# Substitutions in a nanobody directed at a DUF2624 domain-containing protein

The target is a DUF2624 domain-containing protein from the Terrabacteria group.

Target sequence: MFQLIKNYVSKMKIEDVRKFALKNGIELSDSELDFVYRFVKKNYEALYANPNIDLSKYKNHFSEENYQKIMKLVTEYKAKYLGM

Starting nanobody, numbered sequentially along the chain: QVQLVESGGGLVQAGGSLRLSCAVSGRTSSLSSYGWFRQAPGKEREFVAGIDDIVGKTYVADSAKGRFTISRDNAKNSVYLQMDSLKPEDTALYYCAAARFPIFFGGLRPSVVDYWGQGTQVTVSS

A model of the two together, with the target as the first chain:
Amino acid sequence: MFQLIKNYVSKMKIEDVRKFALKNGIELSDSELDFVYRFVKKNYEALYANPNIDLSKYKNHFSEENYQKIMKLVTEYKAKYLGM
Amino acid sequence: QVQLVESGGGLVQAGGSLRLSCAVSGRTSSLSSYGWFRQAPGKEREFVAGIDDIVGKTYVADSAKGRFTISRDNAKNSVYLQMDSLKPEDTALYYCAAARFPIFFGGLRPSVVDYWGQGTQVTVSS
Repeated sequence: MFQLIKNYVSKMKIEDVRKFALKNGIELSDSELDFVYRFVKKNYEALYANPNIDLSKYKNHFSEENYQKIMKLVTEYKAKYLGM
Repeated sequence: QVQLVESGGGLVQAGGSLRLSCAVSGRTSSLSSYGWFRQAPGKEREFVAGIDDIVGKTYVADSAKGRFTISRDNAKNSVYLQMDSLKPEDTALYYCAAARFPIFFGGLRPSVVDYWGQGTQVTVSS
């Protein structure tokens, strides 16, 4: 299970993040995209280990609109996949 | 709404081949991944193979590695499962699956699937 996620993230390119965001109605600026890409690459292990990690401290990296859309997506993911 | 319609199931002798198809229709723009699950009588629904439109990864369950191949035709909105060297143990109802999120992130469990087909029966005789 974790090895599948690790392999997936290792193959992930920055434009894959843009594509996924667009499929969910989120148009990231170039700086927002770079932040999300680097954040996922660096932190996916920590996020896997603790899905309740407080992400609000990263709010200032985004426009208010995009932050709200991202947090809605995170909430939907947790409800669907983690039963939360 | 998204609809998934499977075809290509049937009765086949051990060692034979089948190709399952899944036509995907409706509001498909938000879908990120597709897969095949199966359920044998008295058993839980289990992952067989998956394909991701975001990164382009494919995964095949250990029980099917080297025998089954998943592929995607975006132009036809279709997903395929080529099943070779079939065994009686492969007998099951096969379900096409689609998800908003990569199936791999949810532990390859049925609960990660947003849309299911109705299933197509595959029966492998000895």

Every structure and binding outcome described here is computed rather than measured.

## S32E and I54L

The predicted effect of S32E and I54L on binding is strongly detrimental relative to the reference, the best design so far and here the starting nanobody. In the reference, binder Ile54 in CDR2 packs against target Asp16, Lys19, Phe20 and Lys23, while Ser32 in CDR1 only grazes the last two. The mutant cannot be placed reliably. Leucine's different branching may fit poorly, or glutamate may crowd the site.

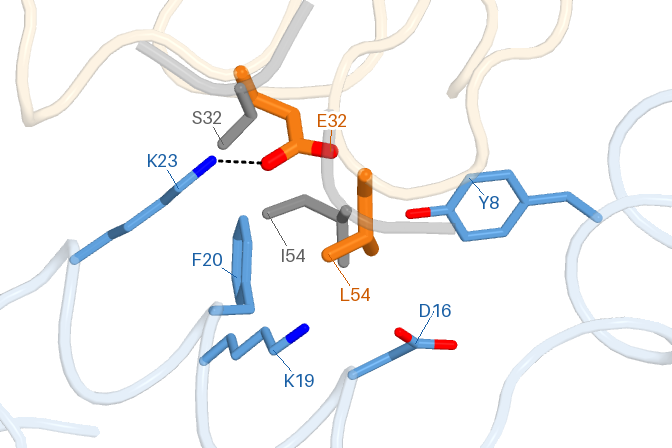
S32E and I54L near target Asp16, Lys19, Phe20 and Lys23, with old side chains gray, new ones orange and target residues blue. In every panel, a dashed line is a polar contact in that particular model; the text follows the consensus of the predictions, so the two can differ.

## R100L and F101Y

Against the reference, the R100L/F101Y mutant is predicted to bind far more weakly. In CDR3, binder Arg100 forms a hydrogen bond with target Asn24 and a salt bridge with Glu76, while binder Phe101 lies against target Phe20, Leu73, Tyr77 and Tyr81. Leucine can supply neither polar interaction, and tyrosine brings a hydroxyl to a largely hydrophobic patch. Either could explain why no dependable pose emerges.

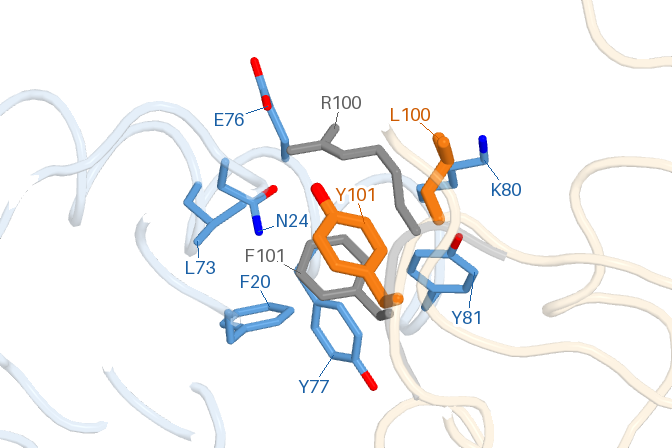
R100L and F101Y near target Phe20, Asn24, Leu73, Glu76, Tyr77 and Tyr81.

## R100Y and F104Q

If R100Y and F104Q are made, the reference is expected to remain much the better binder. The mutant's position on the target is uncertain. Tyrosine can form hydrogen bonds but lacks the charge that pairs binder Arg100 with target Glu76. Glutamine also replaces the CDR3 ring that rests on target Tyr8, so both polar and hydrophobic interactions may suffer.

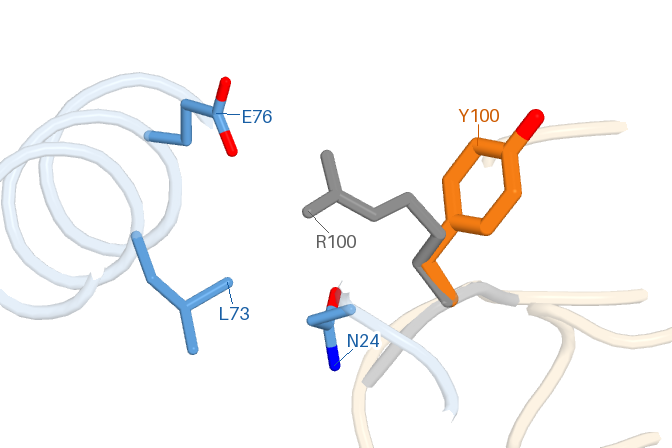
R100Y, overlaid on the reference pose, near target Asn24, Leu73 and Glu76.

## F105Q and G107Q

If the binder takes on F105Q and G107Q in CDR3, its predicted engagement with the target is enhanced. Binder Phe105 packs against target Ile5, Tyr8 and Tyr77, whereas Gln105 lies against Met1 and Ile5. Binder Gly107 skims target Met1, and Gln107 has no persistent partner.

Elsewhere, binder Ser32, Lys57 and Phe101 gain packing with target Phe20, Lys11 and Glu76, respectively, while binder Val55 leaves target Lys11 and binder Tyr59 leaves target Leu4. The gain may reflect this resettling, since the local contacts hardly explain it. Both substitutions enter the reference.

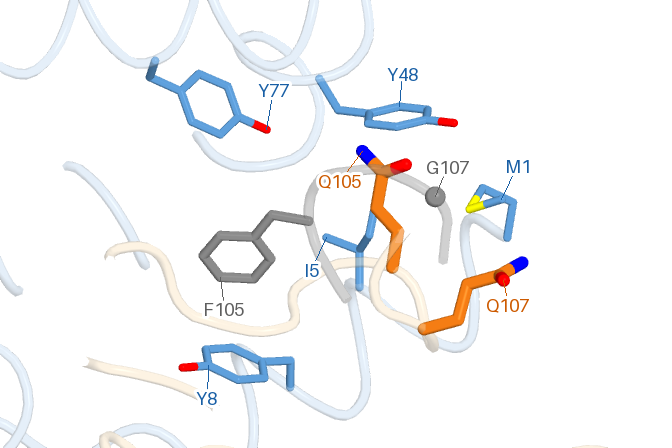
F105Q and G107Q near target Met1, Ile5, Tyr8 and Tyr77.

## P102G and V113Y

The computed effect of P102G and V113Y on binding is severely unfavorable, and no reliable complex is obtained. Binder Pro102 sits against target Tyr8 and Phe20, while binder Val113, later in CDR3, only brushes target Lys80. Glycine removes proline's packing surface and frees the backbone, which may loosen the loop, although the bulky tyrosine could also interfere.

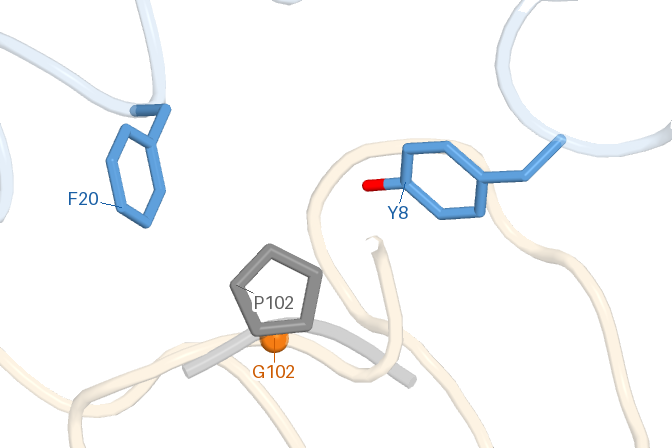
P102G near target Tyr8 and Phe20.

## I54D and R109N

Compared with the reference, the I54D/R109N mutant is predicted to bind much less tightly. Its pose is unresolved. Aspartate puts a negative charge where binder Ile54 meets target Phe20 and the acidic Asp16, which plausibly outweighs any attraction to the nearby lysines. Binder Arg109 in CDR3 has only marginal contact with target Tyr81, making its replacement the less obvious cause.

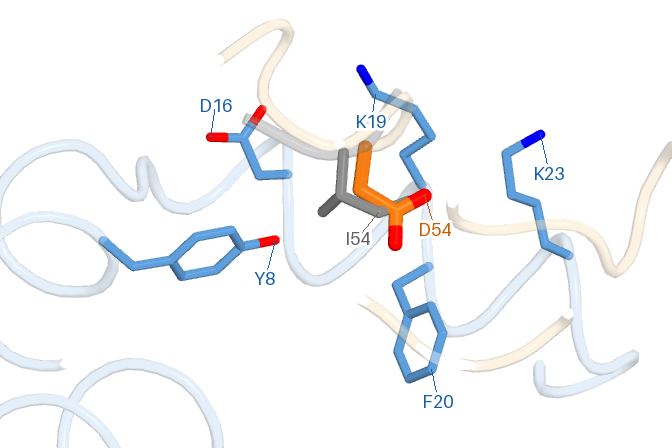
I54D, overlaid on the reference pose, near target Asp16, Lys19, Phe20 and Lys23.

## R100N and P102K

With R100N and P102K in place, the reference is expected to stay far ahead as a binder. Asparagine is short and neutral, so it cannot reproduce the salt bridge from binder Arg100 to target Glu76. Lysine puts a flexible, charged chain where binder Pro102 meets target Tyr8 and Phe20. No convincing pose is found, suggesting that a positive charge at 102 does not compensate for losing one at 100.

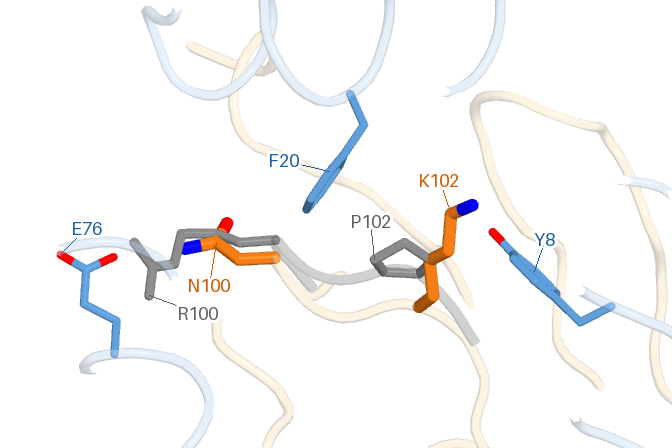
R100N and P102K, overlaid on the reference pose, near target Tyr8, Phe20 and Glu76.

## I54D and G56T

If the binder acquires I54D and G56T, its predicted engagement is greatly impaired, again without a trustworthy pose. Binder Gly56 has no lasting target contact, though threonine could restrict the CDR2 turn. A second large loss with aspartate at 54 strengthens the inference that the surface around target Phe20 prefers a hydrophobic partner.

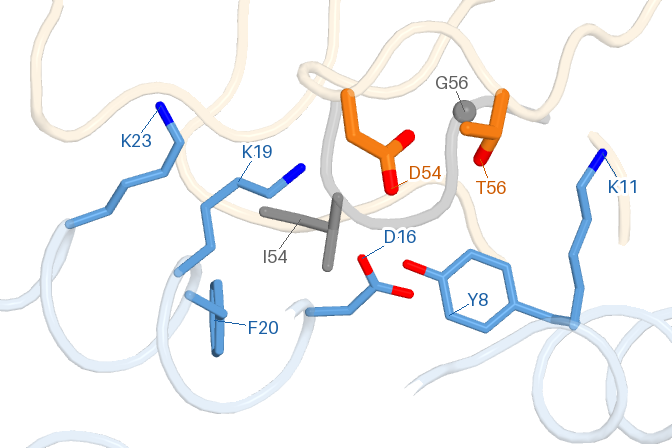
I54D and G56T, overlaid on the reference pose, near target Lys11, Asp16, Lys19 and Phe20.

## I54V and F101Y

The modelled effect of I54V and F101Y on binding is highly detrimental. The shorter binder Val54 keeps target Phe20 but loses the packing on Asp16 and Lys23 and the backbone hydrogen bond to Lys19. Binder Tyr101 retains target Tyr77 and Tyr81 and reaches Lys80, but leaves Phe20, Leu73 and Glu76. Both sites appear sensitive to even conservative changes, though their contributions cannot be separated.

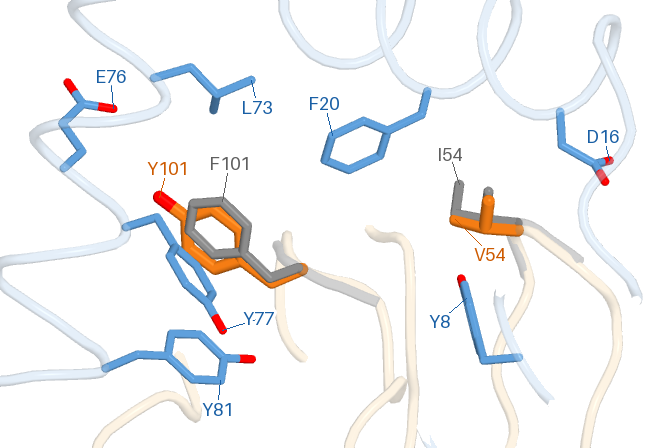
I54V and F101Y near target Asp16, Phe20, Leu73, Tyr77 and Tyr81.

## K57L and F104V

Set against the reference, the K57L/F104V mutant is predicted to bind more tightly. In CDR2, binder Leu57 keeps lysine's packing on target Tyr8 and Lys11 while removing a positive charge beside the latter, a plausible benefit. Binder Val104 contacts target Ile5 and Tyr8, where phenylalanine contacts Tyr8 and Tyr77, so a ring seems dispensable here. Binder Ile54 and Val55 regain target Lys19 and Lys11, respectively, although binder Pro102 leaves target Tyr8. The pair is carried forward, with the credit undivided.

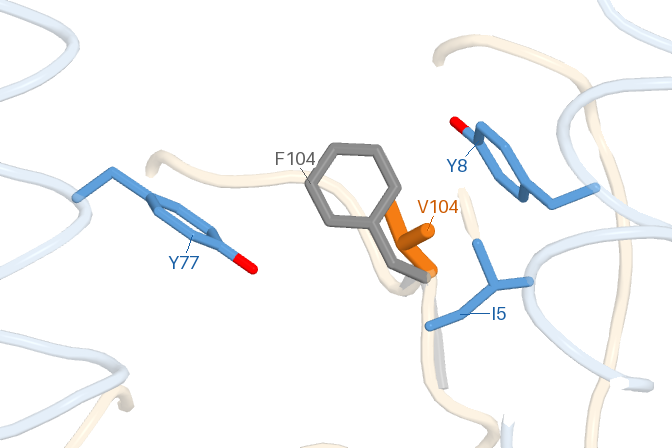
F104V near target Ile5, Tyr8 and Tyr77.

## L31Y and L108Y

If L31Y and L108Y go ahead, the reference is expected to be the better binder by a wide margin. In CDR1, Tyr31 preserves leucine's backbone hydrogen bond to target Lys23. In CDR3, Leu108 grazes target Tyr81, while Tyr108 finds no consistent partner.

Binder Gln105 loses target Met1 and Ile5, and binder Val112 loses target Lys80, although binder Val104 and Gln107 gain target Leu4 and Met1, respectively. CDR3 may be displaced, but the contacts leave the size of the loss unclear.

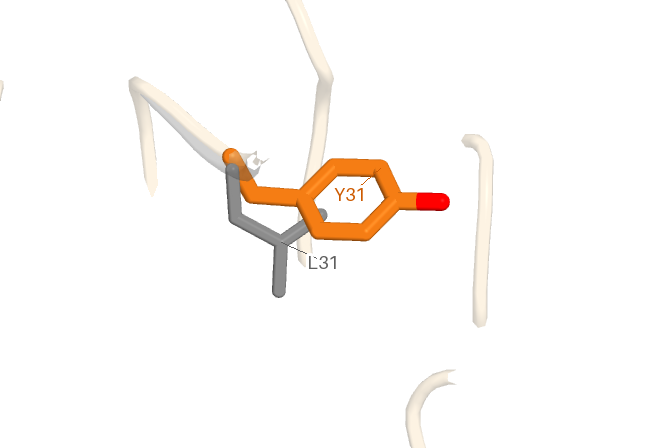
L31Y, with no target residue close enough to be drawn.

## V104I and Q105F

If the binder takes on V104I and Q105F, its engagement will likely be preserved at about the same level. Binder Ile104 touches target Ile5 and Tyr8 just as valine does. Binder Phe105 keeps glutamine's contacts with target Met1 and Ile5 and adds Tyr48. The extra hydrophobic bulk brings no clear predicted advantage, and the reference is unchanged.

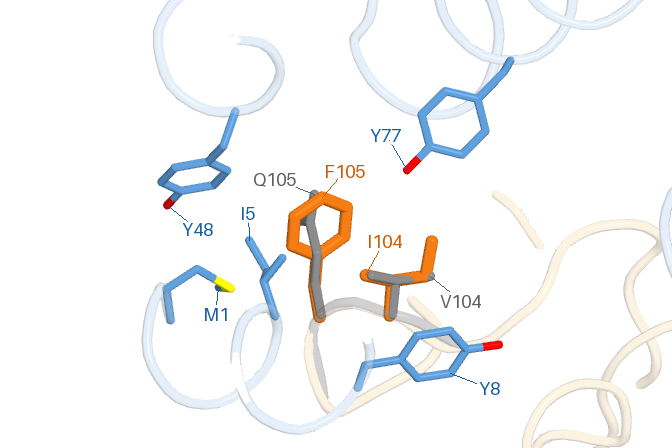
V104I and Q105F near target Met1, Ile5, Tyr8 and Tyr48.

## F101I and L108F

The predicted effect of F101I and L108F on binding is strongly unfavorable. Binder Ile101 keeps target Tyr77 and Tyr81 but loses Phe20, Leu73, Glu76 and Lys80, and binder Phe108 gives up leucine's faint contact with target Tyr81. Binder Arg100 also loses its bonds to target Asn24 and Glu76, and binder Ile54 its packing on target Lys19. The ring at 101 may therefore both fill its site and position the neighboring arginine.

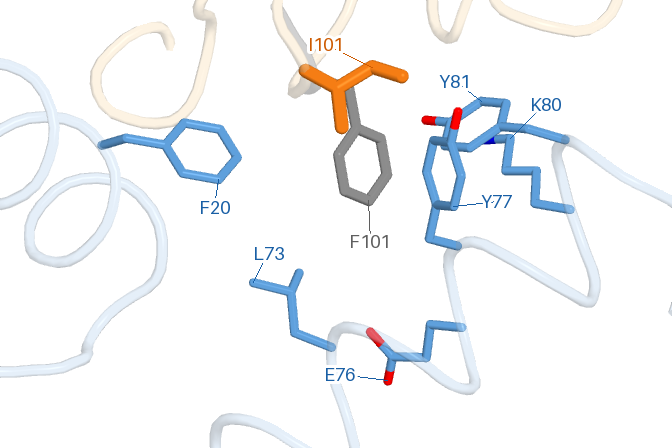
F101I near target Phe20, Leu73, Glu76, Tyr77, Lys80 and Tyr81.

## F101W and I103F

Relative to the reference, the F101W/I103F mutant is predicted to bind more weakly. Binder Trp101 retains phenylalanine's partners except target Lys80, and binder Ser32 loses target Phe20. Binder residue 103 only skims target Tyr8 as either isoleucine or phenylalanine. The loss is milder than in mutants with isoleucine or tyrosine at 101, consistent with a large, mostly nonpolar ring suiting the site, though tryptophan may be oversized.

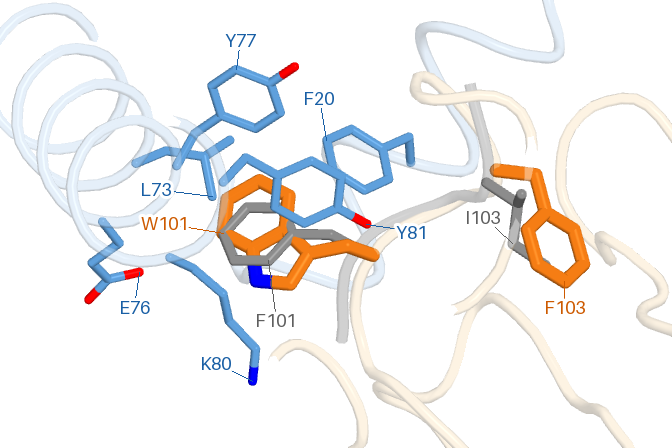
F101W and I103F, with target Phe20, Leu73, Glu76, Tyr77, Lys80 and Tyr81.

## Q105F and L108F

If Q105F and L108F are introduced, the reference is expected to be outperformed as a binder. Binder Phe105 leaves glutamine's partner, target Met1, keeps Ile5 and adds Tyr8, Tyr77 and Tyr81. Binder Phe108 packs on target Leu4, replacing leucine's glancing contact with Tyr81.

Binder Val104 also reaches target Leu4, and binder Phe101 gains a backbone hydrogen bond to target Tyr81. Binder Pro102 trades target Phe20 for Tyr8, while binder Ser32 and Ile54 lose packing on target Phe20 and Lys19, respectively. Neither substitution accompanies a gain in its earlier pairing, so the rings may cooperate in covering this hydrophobic surface. Both join the reference.

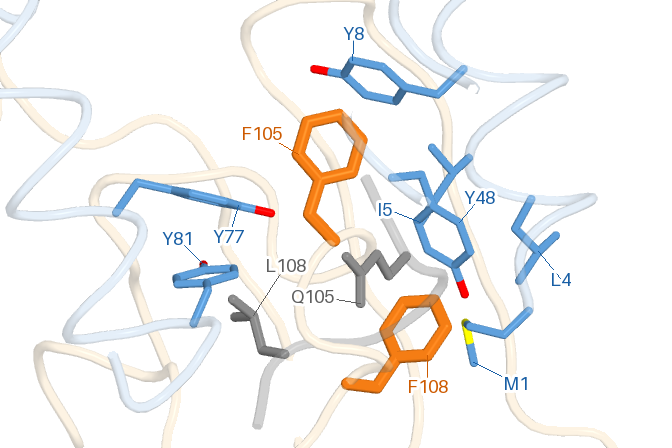
Q105F and L108F near target Leu4, Ile5, Tyr8, Tyr77 and Tyr81.

## S30E and F101I

If the binder adopts S30E and F101I, its modelled engagement is severely impaired. In CDR1, Glu30 only brushes target Lys23, as serine does. Binder Ile101 again loses target Phe20, Leu73 and Glu76, and binder residues 101 and 102 lose their backbone hydrogen bonds to target Tyr81. Binder Arg100 leaves target Asn24 and Glu76 and approaches the like-charged Lys80.

New contacts from binder Ile54 to target Lys19 and from binder Phe105 to target Tyr77 do not compensate. The recurring pattern points to F101I as the likely cause.

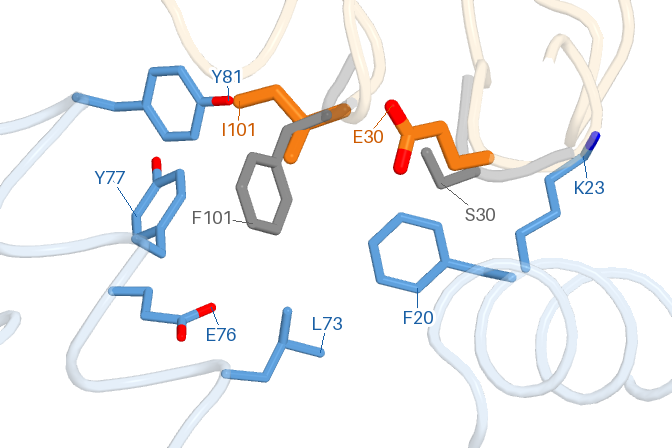
S30E and F101I near target Phe20, Lys23, Leu73, Glu76, Tyr77 and Tyr81.

## D53Q and I54Y

The computed effect of D53Q and I54Y on binding is detrimental. Both CDR2 positions lose their backbone hydrogen bonds to target Lys19, and binder Gln53 merely grazes target Lys23. Binder Tyr54 packs on target Lys19, Phe20 and Lys23 but misses Asp16. Binder Ser29 and Leu31 lose their backbone bonds to target Lys23, and binder Val104 leaves target Tyr8. The larger side chains may push the loops out of register, and the reference stands.

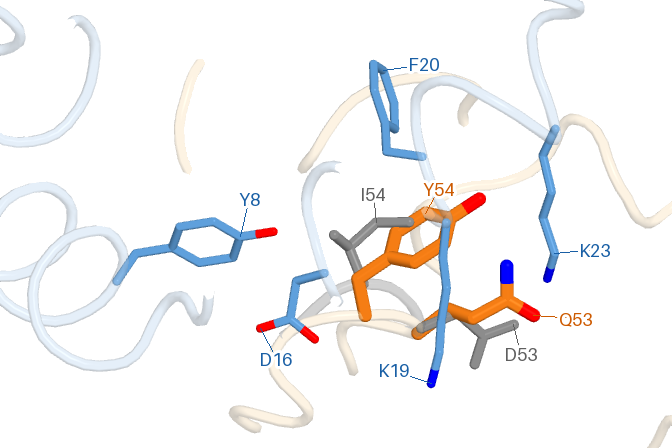
D53Q and I54Y near target Tyr8, Asp16, Lys19, Phe20 and Lys23.

## The resulting design and the target's preferences

The best design is the Q105F/L108F mutant, which differs from the start by K57L, F104V, G107Q and L108F, with position 105 restored to phenylalanine. It is predicted to bind far better than the starting nanobody, and its modelled interface is confident.

Final sequence: QVQLVESGGGLVQAGGSLRLSCAVSGRTSSLSSYGWFRQAPGKEREFVAGIDDIVGLTYVADSAKGRFTISRDNAKNSVYLQMDSLKPEDTALYYCAAARFPIVFGQFRPSVVDYWGQGTQVTVSS

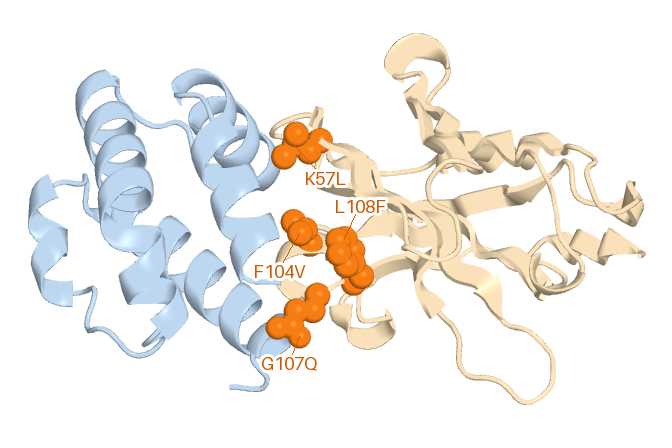
The whole final complex, with the target pale blue, the binder pale orange and side chains that differ from the start as orange spheres.

Although every substitution is tested in a pair, the predictions consistently favor keeping binder Phe101 against target Phe20, Leu73, Tyr77 and Tyr81, with Arg100 alongside to engage target Asn24 and Glu76. They also favor isoleucine at 54, against target Asp16, Phe20 and Lys23, and proline at 102. Binder Asp52 bonds to target Tyr8, Asp114 pairs with target Lys80, and backbone hydrogen bonds hold target Lys19, Lys23 and Tyr81.

The predicted room for improvement lies around target Leu4, Ile5, Tyr8 and Lys11. This surface suits leucine at binder position 57, a small branched side chain at 104, and phenylalanines at 105 and 108 together, with glutamine at 107 reaching target Met1. The predictions disfavor removing the charge at 100, reshaping the ring at 101, replacing the proline at 102, or altering the size, branching or charge at 54.